# A nanobody against a DUF59 domain protein

The target is a DUF59 domain-containing protein from Thermoprotei, possibly one domain of a longer chain. The binding site lies mostly on β-strands, where hydrophobic side chains sit among charged ones.

Target: MASLINEAIELYNRFRAPEAKAKLVKIERDKVYVLFEGTFCETCGINDWVEDFKYVLEDLNAKAELEGILEPADGSEHVRIGIFKIKS

Starting nanobody: QVQLVESGGGLVQAGGSLRLSCAASESLSSFNYVGWFRQAPGPEREFVATIEIELGFAYYRNSVKGRFTISRDNAKNTVYLQMNNMKPEDTAVYYCAATRRHPLDREGEFDYWGQGTQVTVSS

Numbering is sequential along each chain, not by an antibody scheme. Nothing here is measured in a laboratory: all structures and outcomes are computed.

At the start, the binder's CDR2 loop runs along the target's Leu70 to Ala73 segment, while CDR3 reaches target Glu28, Lys31 and Glu67. Both chains have a Tyr33, and these hydrogen-bond to each other. Every replacement is in the binder, and each mutant is made from the running best, initially the starting nanobody.

## Gly56Asn, His102Phe and Leu104Ile

It seems from the prediction that this mutant binds more strongly than the starting nanobody. In CDR2, Asn56 keeps glycine's backbone hydrogen bond to target Ala73. In CDR3, Phe102 retains contact with target Glu28 and Lys31 but loses histidine's hydrogen bond to target Tyr33. Ile104 rests against target Glu67 and Ile83, which leucine only grazed. Closer packing may help, though no replacement is isolated. All three are carried forward.

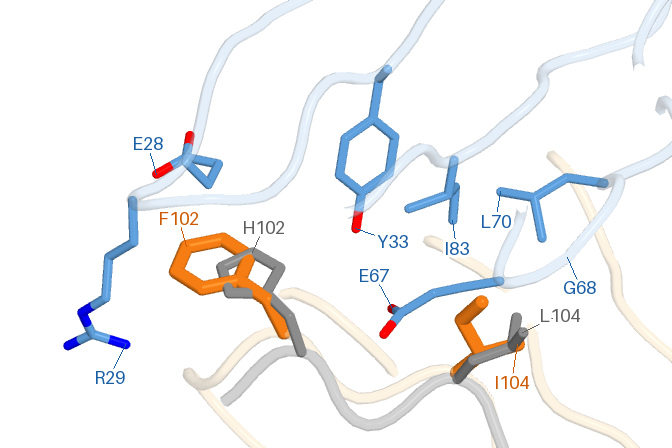
His102Phe and Leu104Ile near target Glu28, Tyr33, Glu67 and Ile83, with old side chains gray, new ones orange and target residues blue. Throughout, dashed lines are the polar contacts of just the one model drawn; the discussion ignores those that don't recur across predictions.

## Phe102Gly and Ile104Pro

With these replacements in place, predicted binding is weaker than for the running best. Gly102 has no lasting target contact, and Pro104 keeps target Ile83 but loses Glu67. A new contact between binder Tyr59 and target Gly68 apparently cannot make up for the lost CDR3 packing.

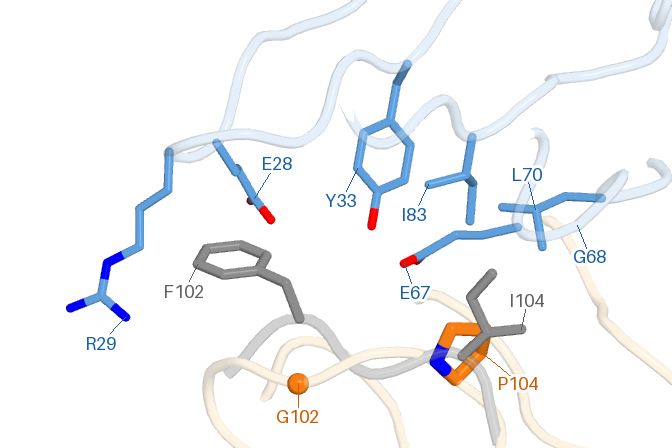
Phe102Gly and Ile104Pro near target Glu28, Tyr33, Glu67 and Ile83.

## Asn56Asp, Phe57His and Arg106Trp

If these are introduced, the computed verdict is a large impairment, with no reliable binding arrangement. In the running best, CDR2's Phe57 nestles among target Leu35, Leu70, Pro72, Val79 and Ile81, a hydrophobic patch that may suit polar histidine poorly. The mutant also adds negative charge at position 56 and removes CDR3's Arg106 from beside the like-charged target Lys31; these effects cannot be separated.

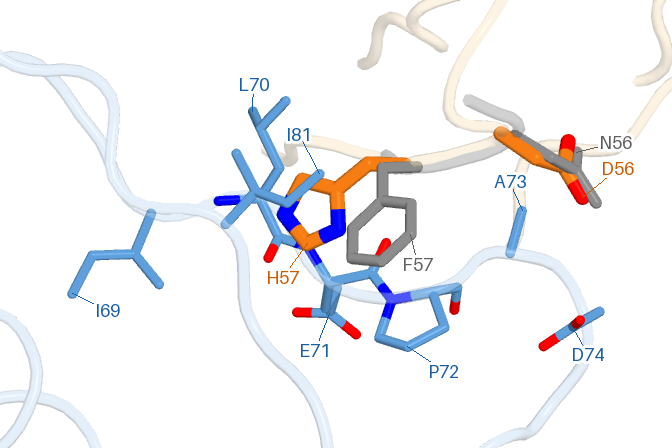
Phe57His and Asn56Asp, laid onto the earlier design's pose, near target Leu70, Pro72, Ala73 and Ile81.

## Tyr59Asn

This mutant is predicted to bind far less strongly than the running best. CDR2's Tyr59 lies against target Leu70, whereas asparagine only brushes Ile69 and Leu70. A short, polar side chain probably covers this hydrophobic surface poorly.

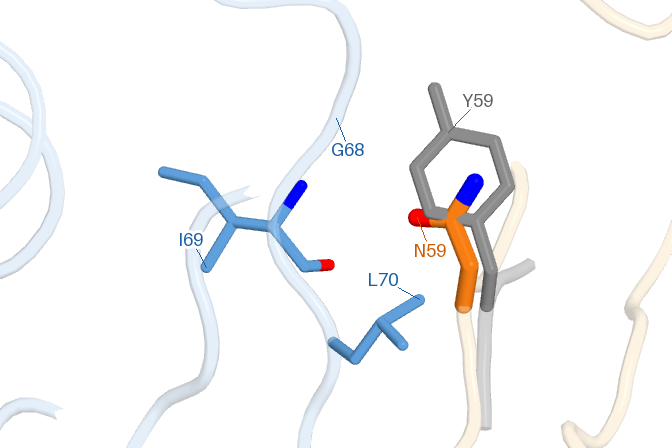
Tyr59Asn near target Gly68, Ile69 and Leu70.

## Phe57Tyr, Tyr59Met and Phe102Asn

With these in place, modelled binding is about the same as for the running best. Tyr57 keeps much of phenylalanine's packing but loses target Leu35 and Val79, and Met59 meets Leu70 only lightly. Asn102 adds hydrogen bonds to target Glu28 and Tyr33, which may offset those losses. The running best is retained.

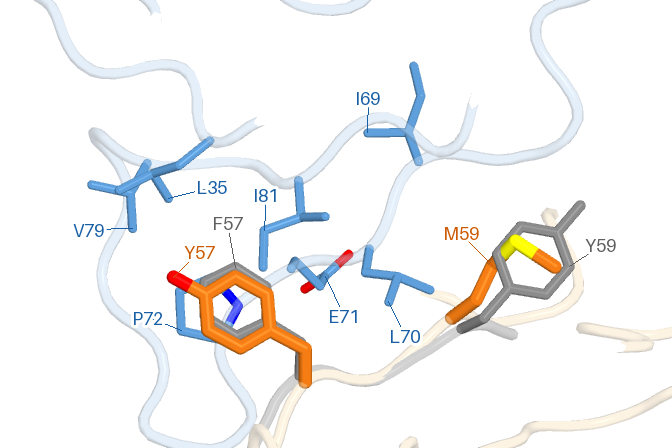
Phe57Tyr and Tyr59Met near target Leu35, Leu70, Val79 and Ile81.

## Leu55Ser and Tyr59Gln

If this pair is introduced, predicted binding falls sharply and the complex becomes uncertain. CDR2's Leu55 normally contacts target Val25 and Ile81, while Tyr59 covers Leu70. Making both polar plausibly sacrifices hydrophobic burial.

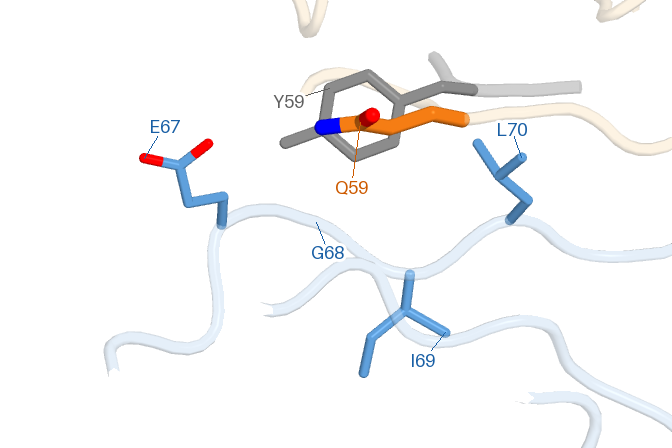
Tyr59Gln near target Gly68, Ile69 and Leu70.

## Asn56His, Phe57Tyr and Phe102Lys

In the prediction, this mutant seems to bind far less strongly than the running best, without a dependable position on the target. Tyr57 was tolerated in another combination, so suspicion falls on the others. Lys102 could repel target Lys31, or His56 could disturb the backbone bond to Ala73.

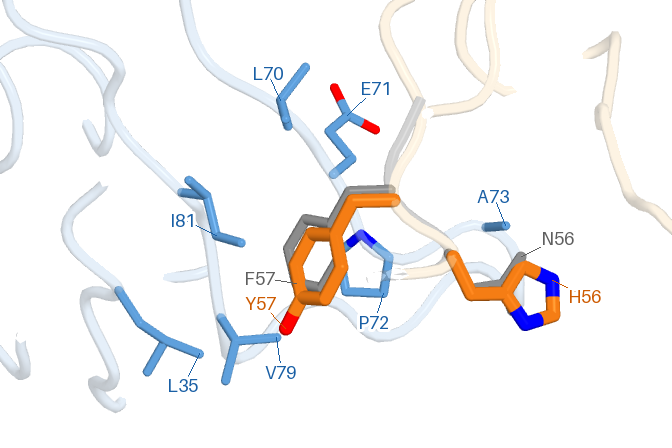
Phe57Tyr and Asn56His near target Leu35, Leu70, Ala73 and Ile81.

## Phe57Ile, Ala58Gly and Ile104Val

With these in place, computed binding is much weaker, and no convincing complex emerges. Isoleucine lacks the ring that fills the target's hydrophobic patch, glycine may loosen the backbone that bonds to target Glu71, and valine offers less to Ile83. Any of these could contribute.

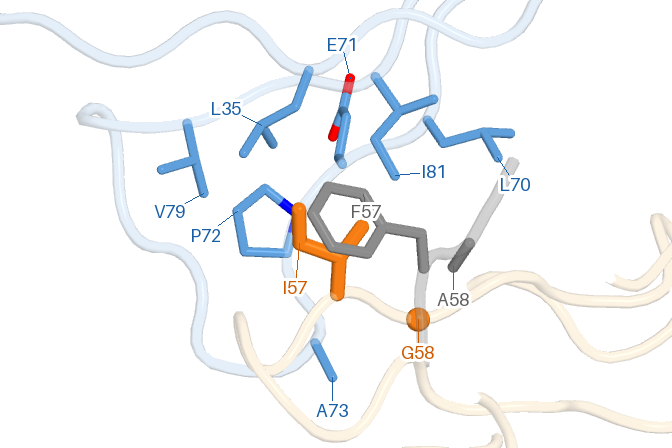
Phe57Ile and Ala58Gly near target Leu70, Glu71, Pro72 and Ile81.

## Tyr59Asn and Phe102Trp

If these are introduced, the predicted verdict is severe impairment, with the binder's placement unresolved. Tyr59Asn already does heavy damage alone, so we learn little about whether tryptophan fits beside target Glu28 and Lys31.

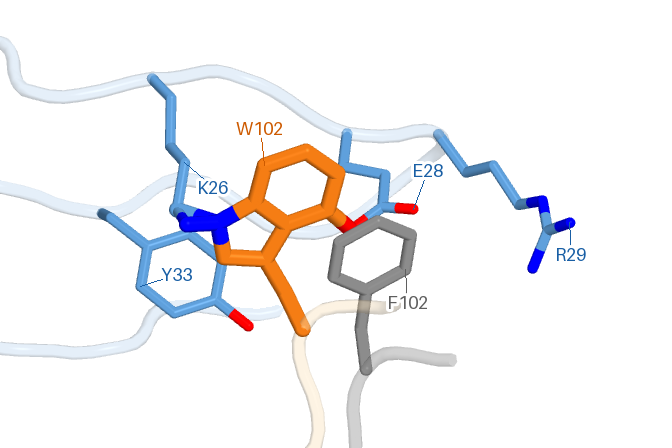
Phe102Trp near target Lys26, Glu28 and Tyr33.

## Phe57Ile and Tyr59Ile

This mutant is expected to bind far less strongly than the running best, and its modelled arrangement is unreliable. Both aromatic rings next to target Leu70 give way to β-branched side chains. The result suggests that shape matters here as well as hydrophobicity.

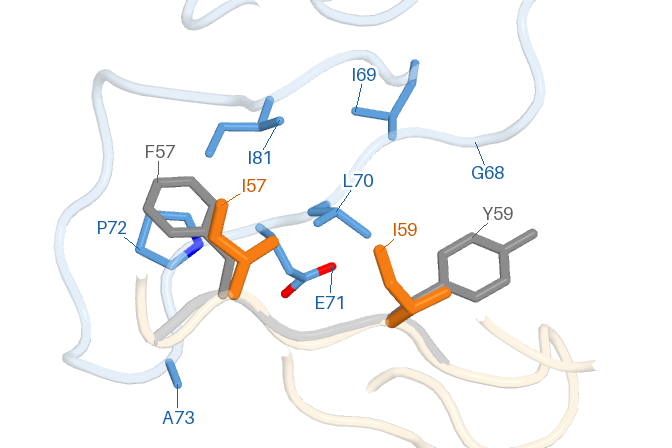
Phe57Ile and Tyr59Ile, laid onto the earlier design's pose, near target Leu70, Pro72 and Ile81.

## Asp105Arg

With Asp105Arg in place, predicted binding is much weaker than for the running best. In CDR3, aspartate makes no persistent target contact, whereas arginine hydrogen-bonds to the backbone of target Glu67. The contacts do not explain the loss.

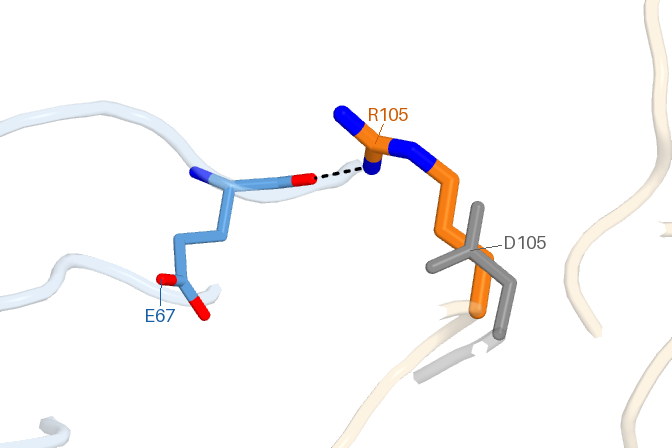
Asp105Arg near target Glu67.

## Glu52Asp

If Glu52Asp is introduced, the computed verdict is impairment. Both acids form a salt bridge from CDR2 to target Lys26. The shorter aspartate may do so with poorer geometry, although the contacts alone show no difference.

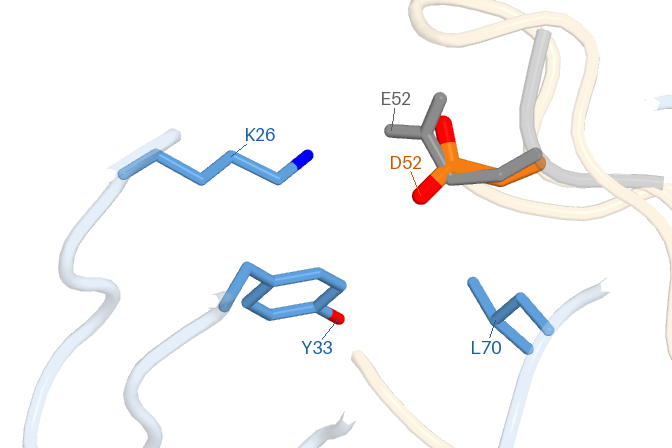
Glu52Asp near target Lys26, Tyr33 and Leu70.

## Pro103Gly

The prediction suggests that this mutant binds more strongly than the running best. Neither residue holds a target contact, but the CDR3 neighbours shift. Phe102 gives up target Glu28 and its backbone bond to Lys31, packing instead against Lys31 and Ile83, while Ile104 leaves Glu67. Glycine's flexibility may let the phenyl ring find a more hydrophobic seat. Gly103 is carried forward.

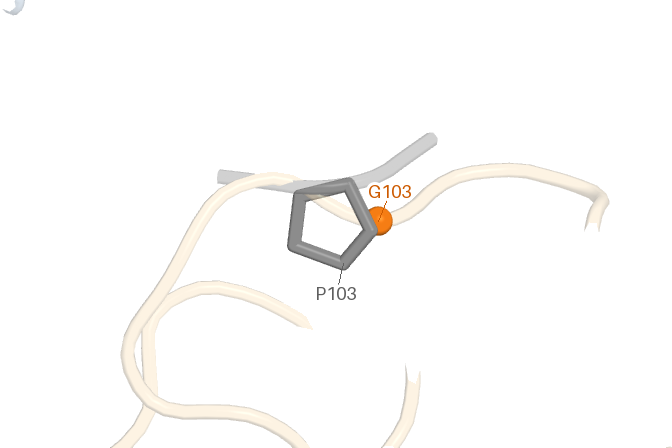
Pro103Gly, with no target residue close enough to be drawn.

## Tyr33Trp and Asp105Arg

With this pair in place, modelled binding is stronger than for the running best. In CDR1, Trp33 trades a hydrogen bond to target Tyr33 for packing against target Tyr33, Leu70 and Ile83. Arg105 again bonds to the Glu67 backbone, and binder Tyr59 gains contact with target Gly68. Since Arg105 was harmful earlier, either tryptophan outweighs it or the new context, including Gly103, accommodates it. Both are carried forward.

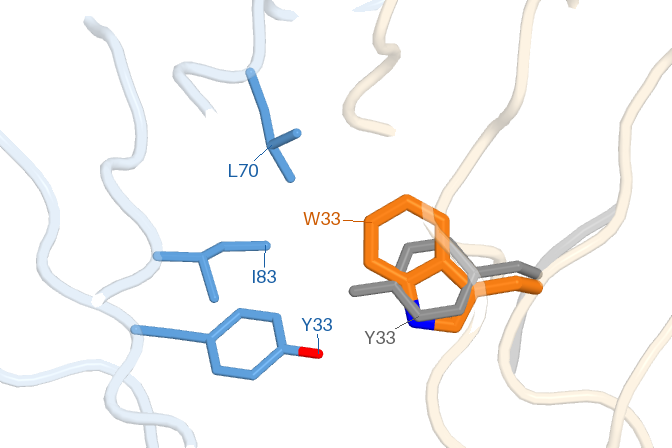
Tyr33Trp near target Tyr33, Leu70 and Ile83.

## Asn56Gly and Arg105Glu

If these are introduced, predicted binding weakens. Gly56 loses the backbone bond to target Ala73, and Glu105 loses the bond to Glu67. Binder Glu54 also comes near the like-charged target Glu28. Glycine made the Ala73 bond in the starting nanobody, so its effect appears to depend on context.

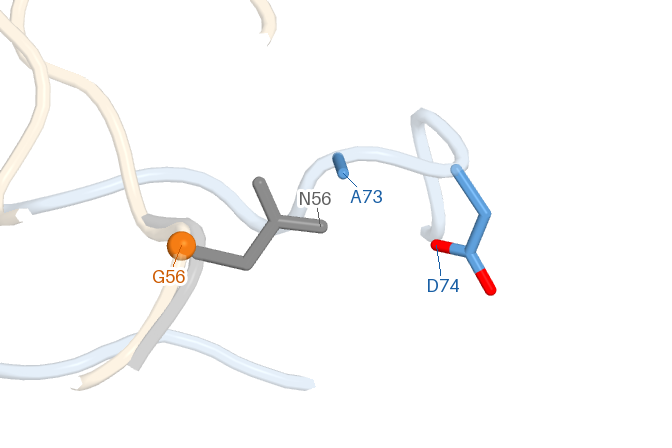
Asn56Gly near target Ala73 and Asp74.

## Trp33Ile, Ala58Ile and Phe102Asp

This mutant is predicted to bind far less strongly than the running best, with no trustworthy complex. It removes both rings that lie against target Ile83, putting a charge in place of one, and adds bulk where the backbone pairs with target Glu71. Their separate costs are unknown.

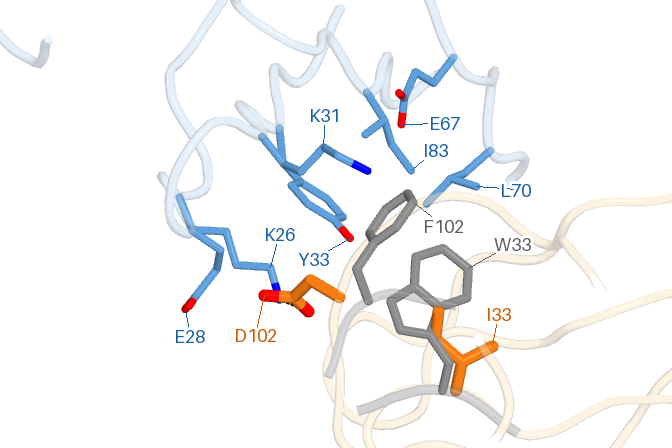
Trp33Ile and Phe102Asp near target Lys31, Tyr33, Leu70 and Ile83.

## What this target wants

The best design overall carries Tyr33Trp, Gly56Asn, His102Phe, Pro103Gly, Leu104Ile and Asp105Arg. It has a confidently modelled interface and is predicted to bind far better than the starting nanobody.

Final nanobody: QVQLVESGGGLVQAGGSLRLSCAASESLSSFNWVGWFRQAPGPEREFVATIEIELNFAYYRNSVKGRFTISRDNAKNTVYLQMNNMKPEDTAVYYCAATRRFGIRREGEFDYWGQGTQVTVSS

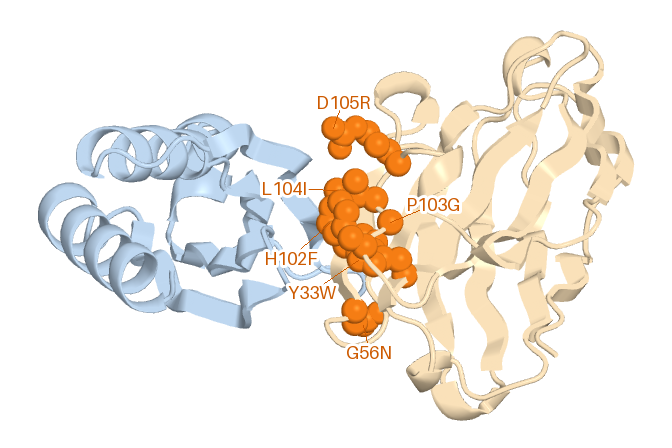
The final complex, with the target pale blue, the binder pale orange and side chains that differ from the start as orange spheres.

The predictions favor a hydrophobic interface centred on CDR2: an aromatic ring at binder position 57 among target Leu35, Leu70, Val79 and Ile81, tyrosine at 59 over Leu70, and leucine at 55 against Val25. Binder Asn56 and Ala58 supply backbone bonds to target Ala73 and Glu71, while glutamates at 52 and 54 pair with target Lys26.

They also favor binder Trp33 and Phe102 against target Ile83, with flexible glycine at 103. Asparagine at 102 is tolerated in one combination, and arginine at 105 works only in context.

The clearest things to avoid in these predictions are asparagine at 59 and a shorter acid at 52. Isoleucine in place of the aromatic rings, and charge or glycine at 102, also fare badly, though only alongside other replacements.